# Side-chain replacements in an antibody Fv against an Arabidopsis FAS1 domain

The target was the FAS1 domain of fasciclin-like arabinogalactan protein 4 from Arabidopsis thaliana.

Target sequence: INVTAVLSSFPNLSSFSNLLVSSGIAAELSGRNSLTLLAVPNSQFSSASLDLTRRLPPSALADLLRFHVLLQFLSDSDLRRIPPSGSAVTTLYEASGRTFFGSGSVNVTRDPASGSVTIGSPATKNVTVLKLLETKPPNITVLTVDSLI

Starting heavy (HC) and light (LC) variable domains, each numbered sequentially: VH: DVQLQESGPSLVKPSQTLSLTCSVTGDSIEYDGWSWIRKFPGNRLEYMGYVSSDDSTRYNPSLKSRISITRDTSKNQYYLDLNSVTTEDTATYYCANHLLSYWGQGTLVTVSA VL: DIVLTQSPATLSVTPGNSVSLSCRASQSVSNILHWYQQKSHESPRLLIKYASTLQSGIPSRFSGSGSGTDFTLSINSVETEDFGMYFCQQGLKFPATFGGGTKLEIK

Structure prediction before any mutation:
């Protein structure tokens, strides 16, 4: 999957797209056939978040971005079917072998009252899904989120 | 499609080193972790260890210092070496990705005098 | 190491009936519990990941439930191709460990 081409349709994701390229993650994803991206819109990048991305060692930045790549295609109907306990999803970070103890997966949770979807793990903060973006090709989903994980 | 294939000797003598190769086709091994698993007679499965995308390794303590897992990204292969084998190491050996979602077909290795 | 105990060891079923297979962990594994099928002379095949998530390409008659220490794999309306061995596997604490398996056989 050429994630740069997919994200080029969404100019408000340009900072996130640039991080995927500069970290080498965009090249890493070219061999994947199905995934979900947790993309942070430009408006949701705080100055503290941008400073963090500049200060992190290259390997740590790459690992942070791997956390934003889910190795499962999640459709709108999949998100509506999330059980009350949440649904665990493998990230690219877990697949890399750079982590163990379940810290490389995330739990996707849906609030039954509001329908709001949050994504996180015990080791990370939760982020809220803002929007599911319609993309082509149909084997990738882009979910916008309210901050870096 | 990602495919994994184990290769190596089917018979190894006690005290020797068991050496296996996993050949991966359909994608690069560079960015993923890669594992070895074995199945003993009687259907007991044991996770042996993995090599990560940065060449770091982690091994089951039951194998102590006998195990080594390495990779060669230029050949798209990764390897298992198990030193000082005994008959108790007789098993079917599988290679798999770190997520254990893609497995090779397995290769039976018999340790016998 | 986390011990996974599967029961029953053998389960005989007539095709068309439904079954449930049990996996109990010696300590909590949260939802980091996966289910595999292995038929004779084949490699393990991932069926269910994270206790309840169906792997792509697996028939919907398979489902998983549970968290913590008690987990169940369910097969609704067993088909003849479903007979074989079933293993649970935890991935929360290294090393990953497997259950002893349940053999599903024709009654």
């Amino acid at each position: 999957i050429n994630v740069t081409a997919v994200l080029s349709s969404f100019p408000n994701l340009s900072s996130f797209s640039n991080l995927l390229v500069s970290s080498g993650i965009a090249a890493e994803l070219s061999g994947r056939n199905s995934l979900t991206l947790l993309a942070v819109p430009n408006s949701q990048f705080s100055s503290a978040s941008l400073d963090l991305t500049r200060r992190l060692p290259p390997s740590a930045l790459a690992d942070l971005l791997r956390f934003h790549v889910l190795l499962q295609f999640l459709s709108d109907s999949d998100l509506r079917r999330i059980p009350p306990s949440g649904s665990a999803v493998t990230t690219l970070y877990e697949a890399s072998g750079r982590t163990f103890f379940g810290s490389g997966s995330v739990n996707v949770t849906r609030d039954p009252a509001s329908g709001s979807v949050t994504i996180g793990s015990p080791a990370t903060k939760n982020v809220t899904v803002l929007k599911l973006l319609e993309t082509k090709p149909p084997n990738i989903t882009v979910l916008t989120v309210d901050s870096l994980i | 499609d990602v495919q994994l294939q184990e290769s190596g000797p089917s018979l190894v003598k006690p005290s020797q080193t068991l050496s296996l190769t996993c050949s991966v086709t359909g994608d690069s091994i560079e960015y993923d972790g890669w594992s070895w698993i074995r199945k003993f007679p009687g259907n007991r499965l044991e996770y042996m260890g993995y090599v990560s995308s940065d060449d770091s390794t982690r091994y089951n303590p039951s194998l102590k210092s006998r195990i080594s897992i390495t990779r060669d990204t230029s050949k798209n292969q990764y390897y298992l070496d198990l030193n000082s084998v005994t008959t108790e190491d007789t098993a079917t050996y599988y290679c798999a990705n770190h997520l254990l979602s893609y497995w090779g077909q397995g290769t039976l290795v018999t340790v016998s005098a | 190491d986390i011990v996974l105990t599967q029961s029953p060891a053998t389960l005989s079923v007539t095709p068309g009936n439904s079954v449930s297979l049990s996996c109990r962990a010696s300590q909590s594994v949260s939802n980091i519990l996966h289910w595999y099928q292995q038929k004779s002379h084949e490699s393990p095949r991932l069926l269910i990941k994270y206790a309840s998530t169906l792997q792509s390409g697996i028939p919907s008659r398979f489902s998983g439930s549970g968290s913590g220490t008690d987990f169940t794999l369910s097969i609704n309306s067993v088909e003849t191709e479903d007979f074989g061995m079933y293993f649970c596997q935890q991935g929360l604490k290294f090393p990953a460990t497997f259950g002893g398996g349940t053999k599903l056989e024709i009654k």

All structures and binding effects described here were computed, and none was measured.

## 1. HC G33L + HC Y50L

In the starting design, the first baseline, HC G33 formed backbone hydrogen bonds with target A95 and S96, and HC Y50 rested against target G97. Predicted binding was greatly reduced, and no reliable complex emerged. Leucine may have crowded the close backbone pairing at HC 33, although losing the tyrosine ring could also have contributed.

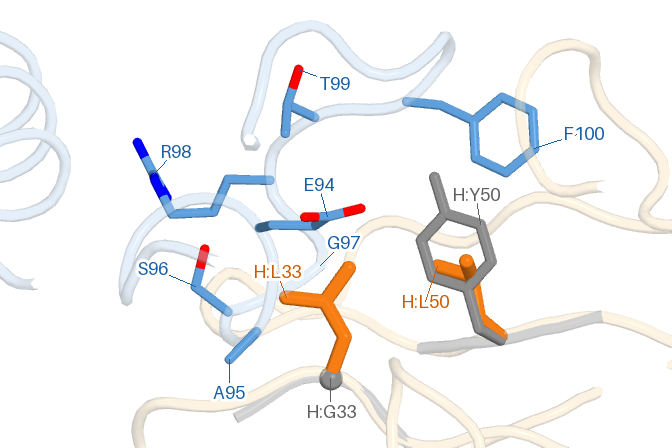
HC G33L + HC Y50L overlaid on the baseline pose near target A95, S96 and G97, with old side chains gray, new ones orange and target residues blue. Throughout, dashed lines are the polar contacts of just the one model drawn; the description keeps to bonds found in a majority of the models.

## 2. HC G33T + LC T53L

HC G33 paired with the target backbone, whereas LC T53 only grazed target Q72, S87 and A88. The variant scored far below the baseline and could not be placed reliably. Threonine branches next to the backbone and may have obstructed the pairing, but its effect was not isolated.

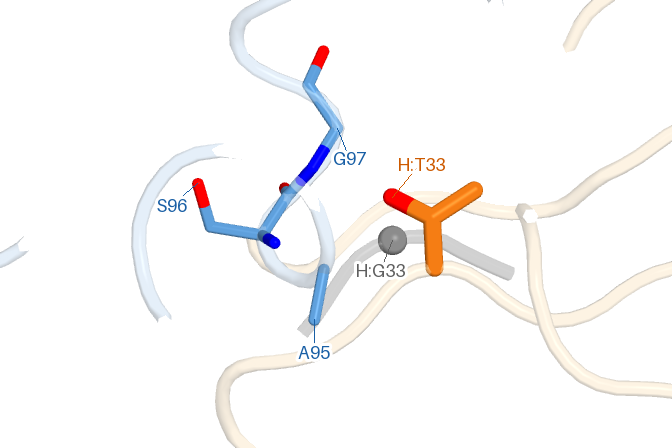
HC G33T with target A95, S96 and G97.

## 3. HC G33E + LC L92I

Replacement of the backbone-bonded HC G33 was combined with a change at LC L92, which lay at the edge of target F100, F101 and G102. Predicted binding was much weaker, again without a dependable pose. Glutamate would bring both bulk and charge to a site that apparently had little room.

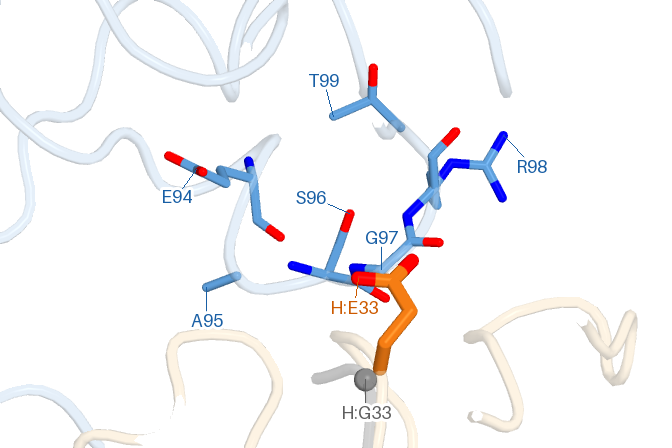
HC G33E overlaid on the baseline pose near target E94, A95 and S96.

## 4. HC D27F + LC F94W

HC D27 made only marginal contact with target G31, and LC F94 packed against target F100. Predicted binding was improved, and this variant became the baseline.

HC F27 lay against target R32, while LC W94 engaged target F101. Nearby, LC I32 reached target G102 and LC T53 hydrogen-bonded to the target A88 backbone, although LC Y50 lost its bond to target T90. Added aromatic surface probably helped, but neither replacement could be credited alone.

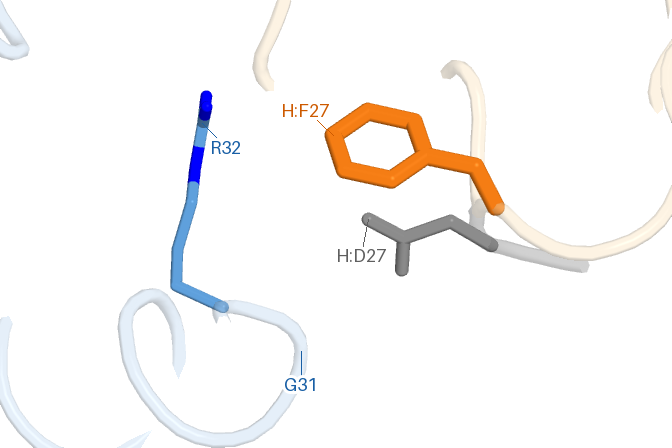
HC D27F with target G31 and R32.

## 5. LC Y50E

LC Y50 packed against target A88 and S105 and hydrogen-bonded to target E94. The replacement was predicted to be harmful.

Glutamate kept the A88 contact and bonded to S105, but placed a negative charge beside E94. Contacts with target F101 also shifted from LC W94 and A96 to HC L99 and LC H34. Repulsion and loss of the ring were the likely costs.

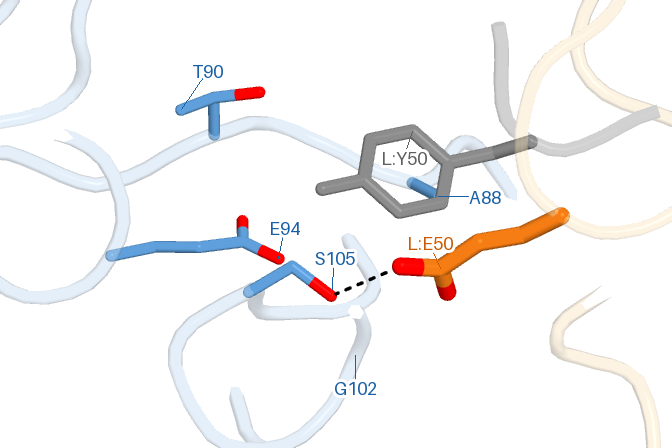
LC Y50E with target A88, E94 and S105.

## 6. HC Y31H

HC Y31 leaned on target E28. With histidine, predicted binding was essentially unchanged, and the baseline was retained.

The smaller ring preserved that contact, suggesting that either aromatic residue could serve. HC S52 gained a hydrogen bond to the target G97 backbone and HC R58 met target F100, with no evident net benefit.

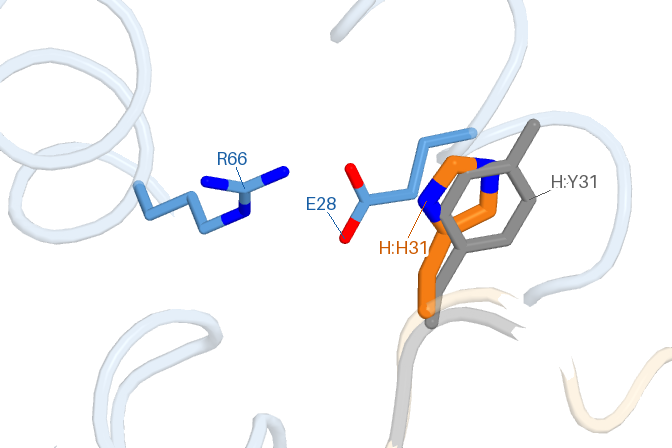
HC Y31H with target E28 and R66.

## 7. HC H98E

HC H98, in CDR-H3, sat against target G97. The glutamate variant scored below the baseline.

It merely brushed target E94, A95, G97 and T99 to F101. HC L99 lost contact with target T90 and LC W94 with F101, although LC Q89 gained an F101 contact. A carboxylate probably suited these largely nonpolar surroundings poorly, since it would shed water without finding a positive partner.

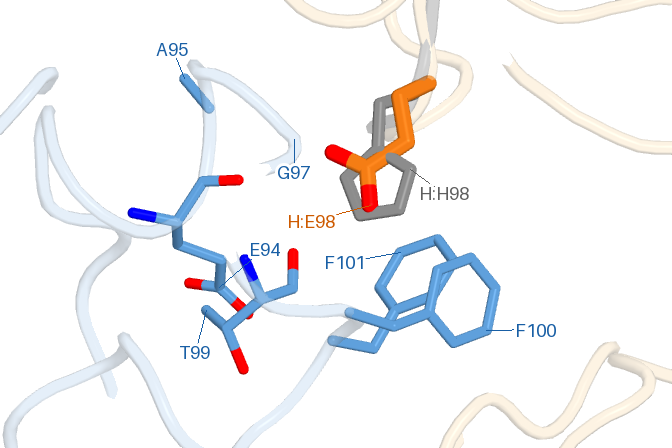
HC H98E with target E94, A95, G97 and F101.

## 8. HC F27D + HC I29N + HC D32H + HC S56L

HC F27 packed against target R32, and HC D32 formed a salt bridge with it. HC I29 and S56 had no persistent target contacts. The combination was predicted to be severely damaging and gave no trustworthy pose. Removing both partners of R32 was a plausible cause, though the other replacements may have disturbed the loops.

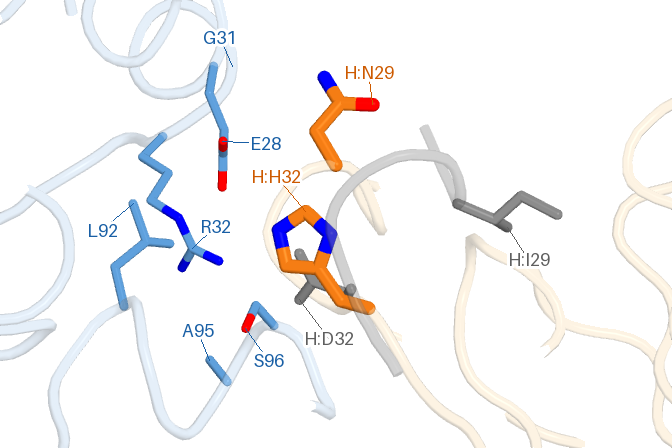
HC D32H + HC I29N with target E28, G31 and R32.

## 9. HC G33T + LC G91D

HC G33 bonded to the backbone of target A95 and S96, while LC G91 lightly touched target F101 and G102. Predicted binding was far weaker, and the binding mode was unresolved. Every variant that replaced HC G33 had behaved this way regardless of the accompanying change, suggesting a need for glycine, although the position was never altered alone.

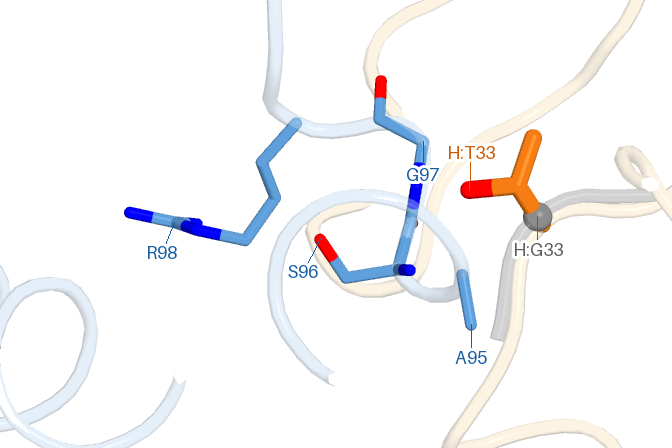
HC G33T overlaid on the baseline pose near target A95, S96 and G97.

## 10. HC H98I

Here the histidine contacting target G97 was exchanged for a branched hydrocarbon side chain. The replacement was predicted to be advantageous and was carried into the baseline.

Isoleucine packed against target A95, while HC Y50 lost its G97 contact. Together with the glutamate result, this suggested that HC 98 preferred nonpolar packing to a polar or acidic group.

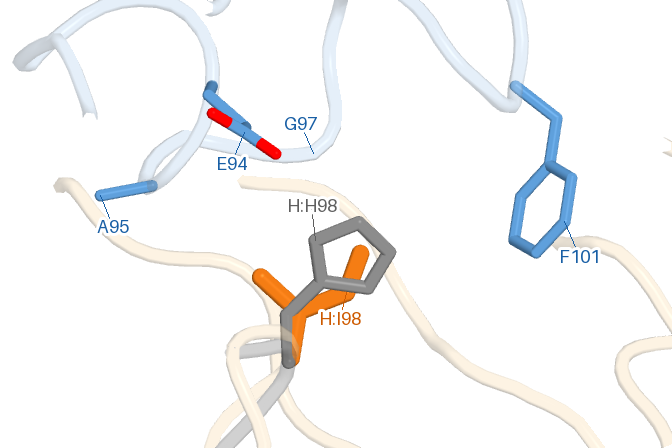
HC H98I with target A95, G97 and F101.

## 11. HC S52G + HC S53T + HC R58K + LC Y50R

In this baseline, HC S52 hydrogen-bonded to the target G97 backbone, HC S53 paired with the target S96 backbone, and HC R58 skimmed target F101. LC Y50 contacted target A88, E94 and S105. The variant scored far below the baseline.

HC G52 lost its bond, but HC T53 kept the pairing, HC K58 reached target F100 and HC Y50 regained G97. LC R50 formed a salt bridge with E94 and hydrogen bonds to target T90 and S105. These contacts did not explain so large a decline. A more flexible CDR-H2 or the missing LC Y50 ring may have contributed.

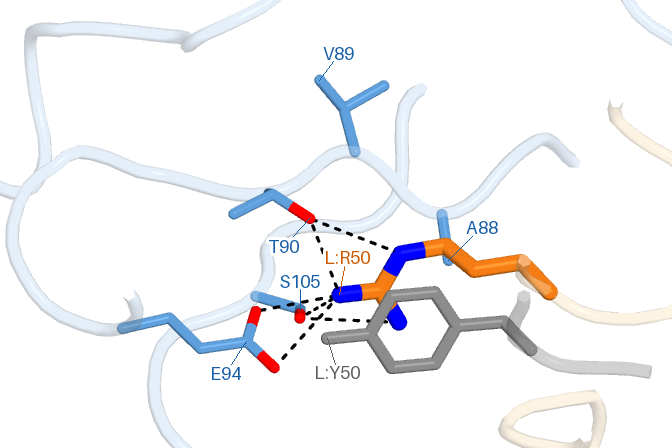
LC Y50R with target A88, T90, E94 and S105.

## 12. HC S52P + HC L99I + LC I32N + LC K49R

HC S52 bonded to target G97, and HC L99 packed against target T90, E94 and A95. LC I32 rested on target G102, while the framework residue LC K49 scarcely reached T90. Predicted binding was stronger, and all four replacements entered the baseline.

HC P52 still packed against G97 without the hydrogen bond, and HC I99 retained T90 and E94. LC N32 bonded to the G102 backbone, and LC R49 gained a hydrogen bond to T90 and a salt bridge with E94. In addition, HC F27 reached target G31, LC Y50 packed against E94, and the LC L54 backbone bonded to target Q72. New polar contacts and a stiffer CDR-H2 may have helped, but their contributions were inseparable.

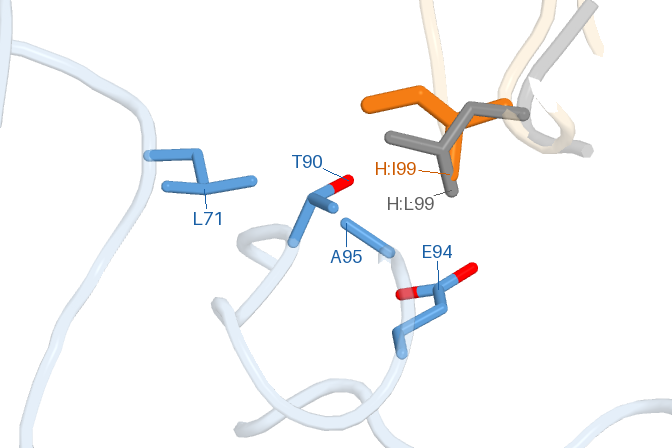
HC L99I with target T90, E94 and A95.

## 13. HC Y31S + HC D54L

HC Y31 lay against target E28, and HC D54 formed a salt bridge with target R98. Predicted binding was reduced.

Both new side chains made only glancing contact. Loss of the ring and the charge pair apparently outweighed a new contact between HC I99 and target A95 and relief of the like-charge approach between HC D32 and E28.

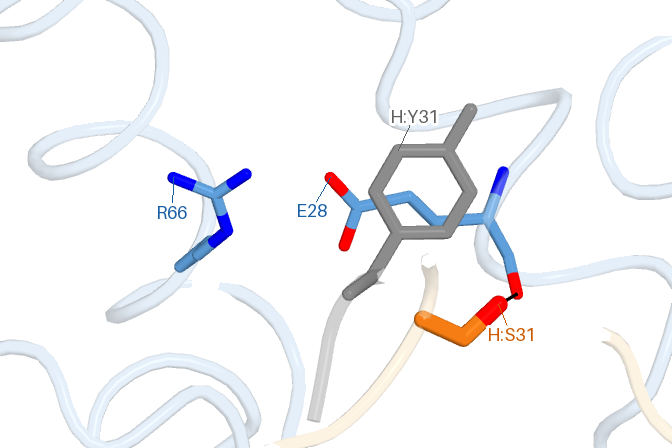
HC Y31S with target E28 and R66.

## 14. HC D54L + LC N32F

HC D54 was paired with target R98, and LC N32 hydrogen-bonded to the target G102 backbone. This combination was predicted to be very harmful, leaving no credible pose. Neither new side chain could sustain the original polar interaction. Because HC D54L had been less costly in variant 13, crowding by phenylalanine may have added to the loss.

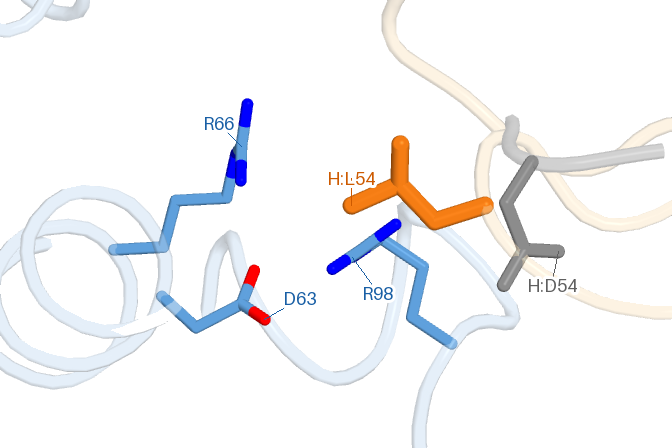
HC D54L overlaid on the baseline pose near target D63, R66 and R98.

## 15. HC Y50F + HC D54V

HC Y50 now packed against target F101, and HC D54 supplied the salt bridge to target R98. Predicted binding was weaker, so the baseline stood.

HC F50 lost the F101 contact and only grazed target G97. HC V54 packed against R98 but could not complement its charge. All variants lacking HC D54 scored below their baseline, suggesting that the salt bridge mattered, although each carried a second change.

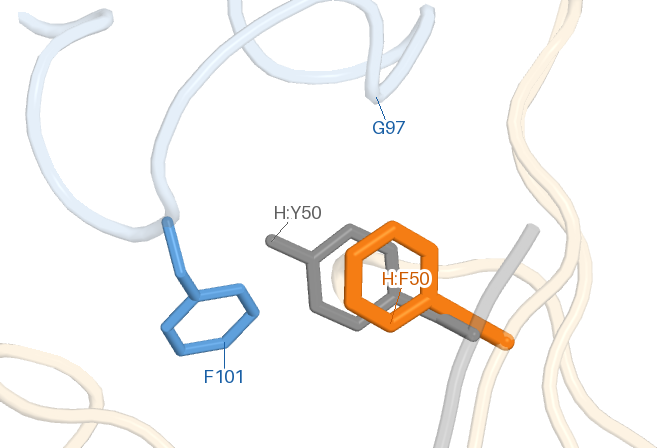
HC Y50F with target G97 and F101.

## Final design and interface preferences

Variant 12 was the best overall, with a confidently modelled interface and predicted binding far stronger than at the start. It carried HC D27F + S52P + H98I + L99I and LC I32N + K49R + F94W.

Final sequences: VH: DVQLQESGPSLVKPSQTLSLTCSVTGFSIEYDGWSWIRKFPGNRLEYMGYVPSDDSTRYNPSLKSRISITRDTSKNQYYLDLNSVTTEDTATYYCANIILSYWGQGTLVTVSA VL: DIVLTQSPATLSVTPGNSVSLSCRASQSVSNNLHWYQQKSHESPRLLIRYASTLQSGIPSRFSGSGSGTDFTLSINSVETEDFGMYFCQQGLKWPATFGGGTKLEIK

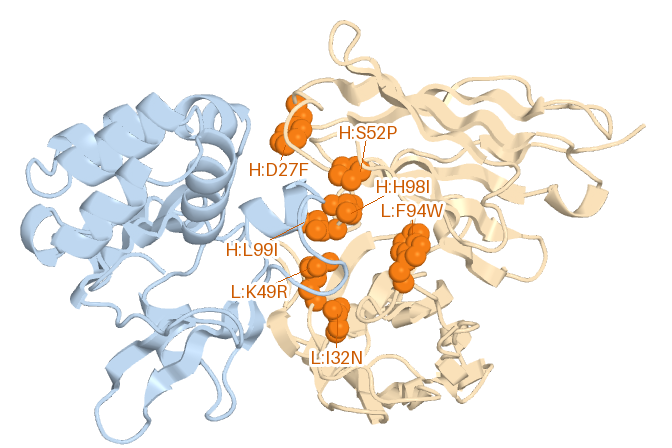
The final complex, with the target pale blue, the binder pale orange and side chains differing from the start as orange spheres.

The predictions favored a close approach to target A95 to G97, with glycine at HC 33, backbone pairing through HC 33 and 53, and nonpolar side chains at HC 98 and 99. Target R32 and R98 were best met by aspartates at HC 32 and 54. Aromatic rings at HC 27, HC 31 and LC 94 covered target R32, E28 and F101, respectively, with HC Y50 also meeting F101. Around target T90 and E94, the preferred arrangement kept tyrosine at LC 50 beside arginine at LC 49, while asparagine at LC 32 bonded to the target G102 backbone.

The clearest features to avoid, from single replacements, were glutamates at LC 50 and HC 98, both near target E94. Combined replacements also argued against any side chain at HC 33 and against removing the acidic partners of the two target arginines.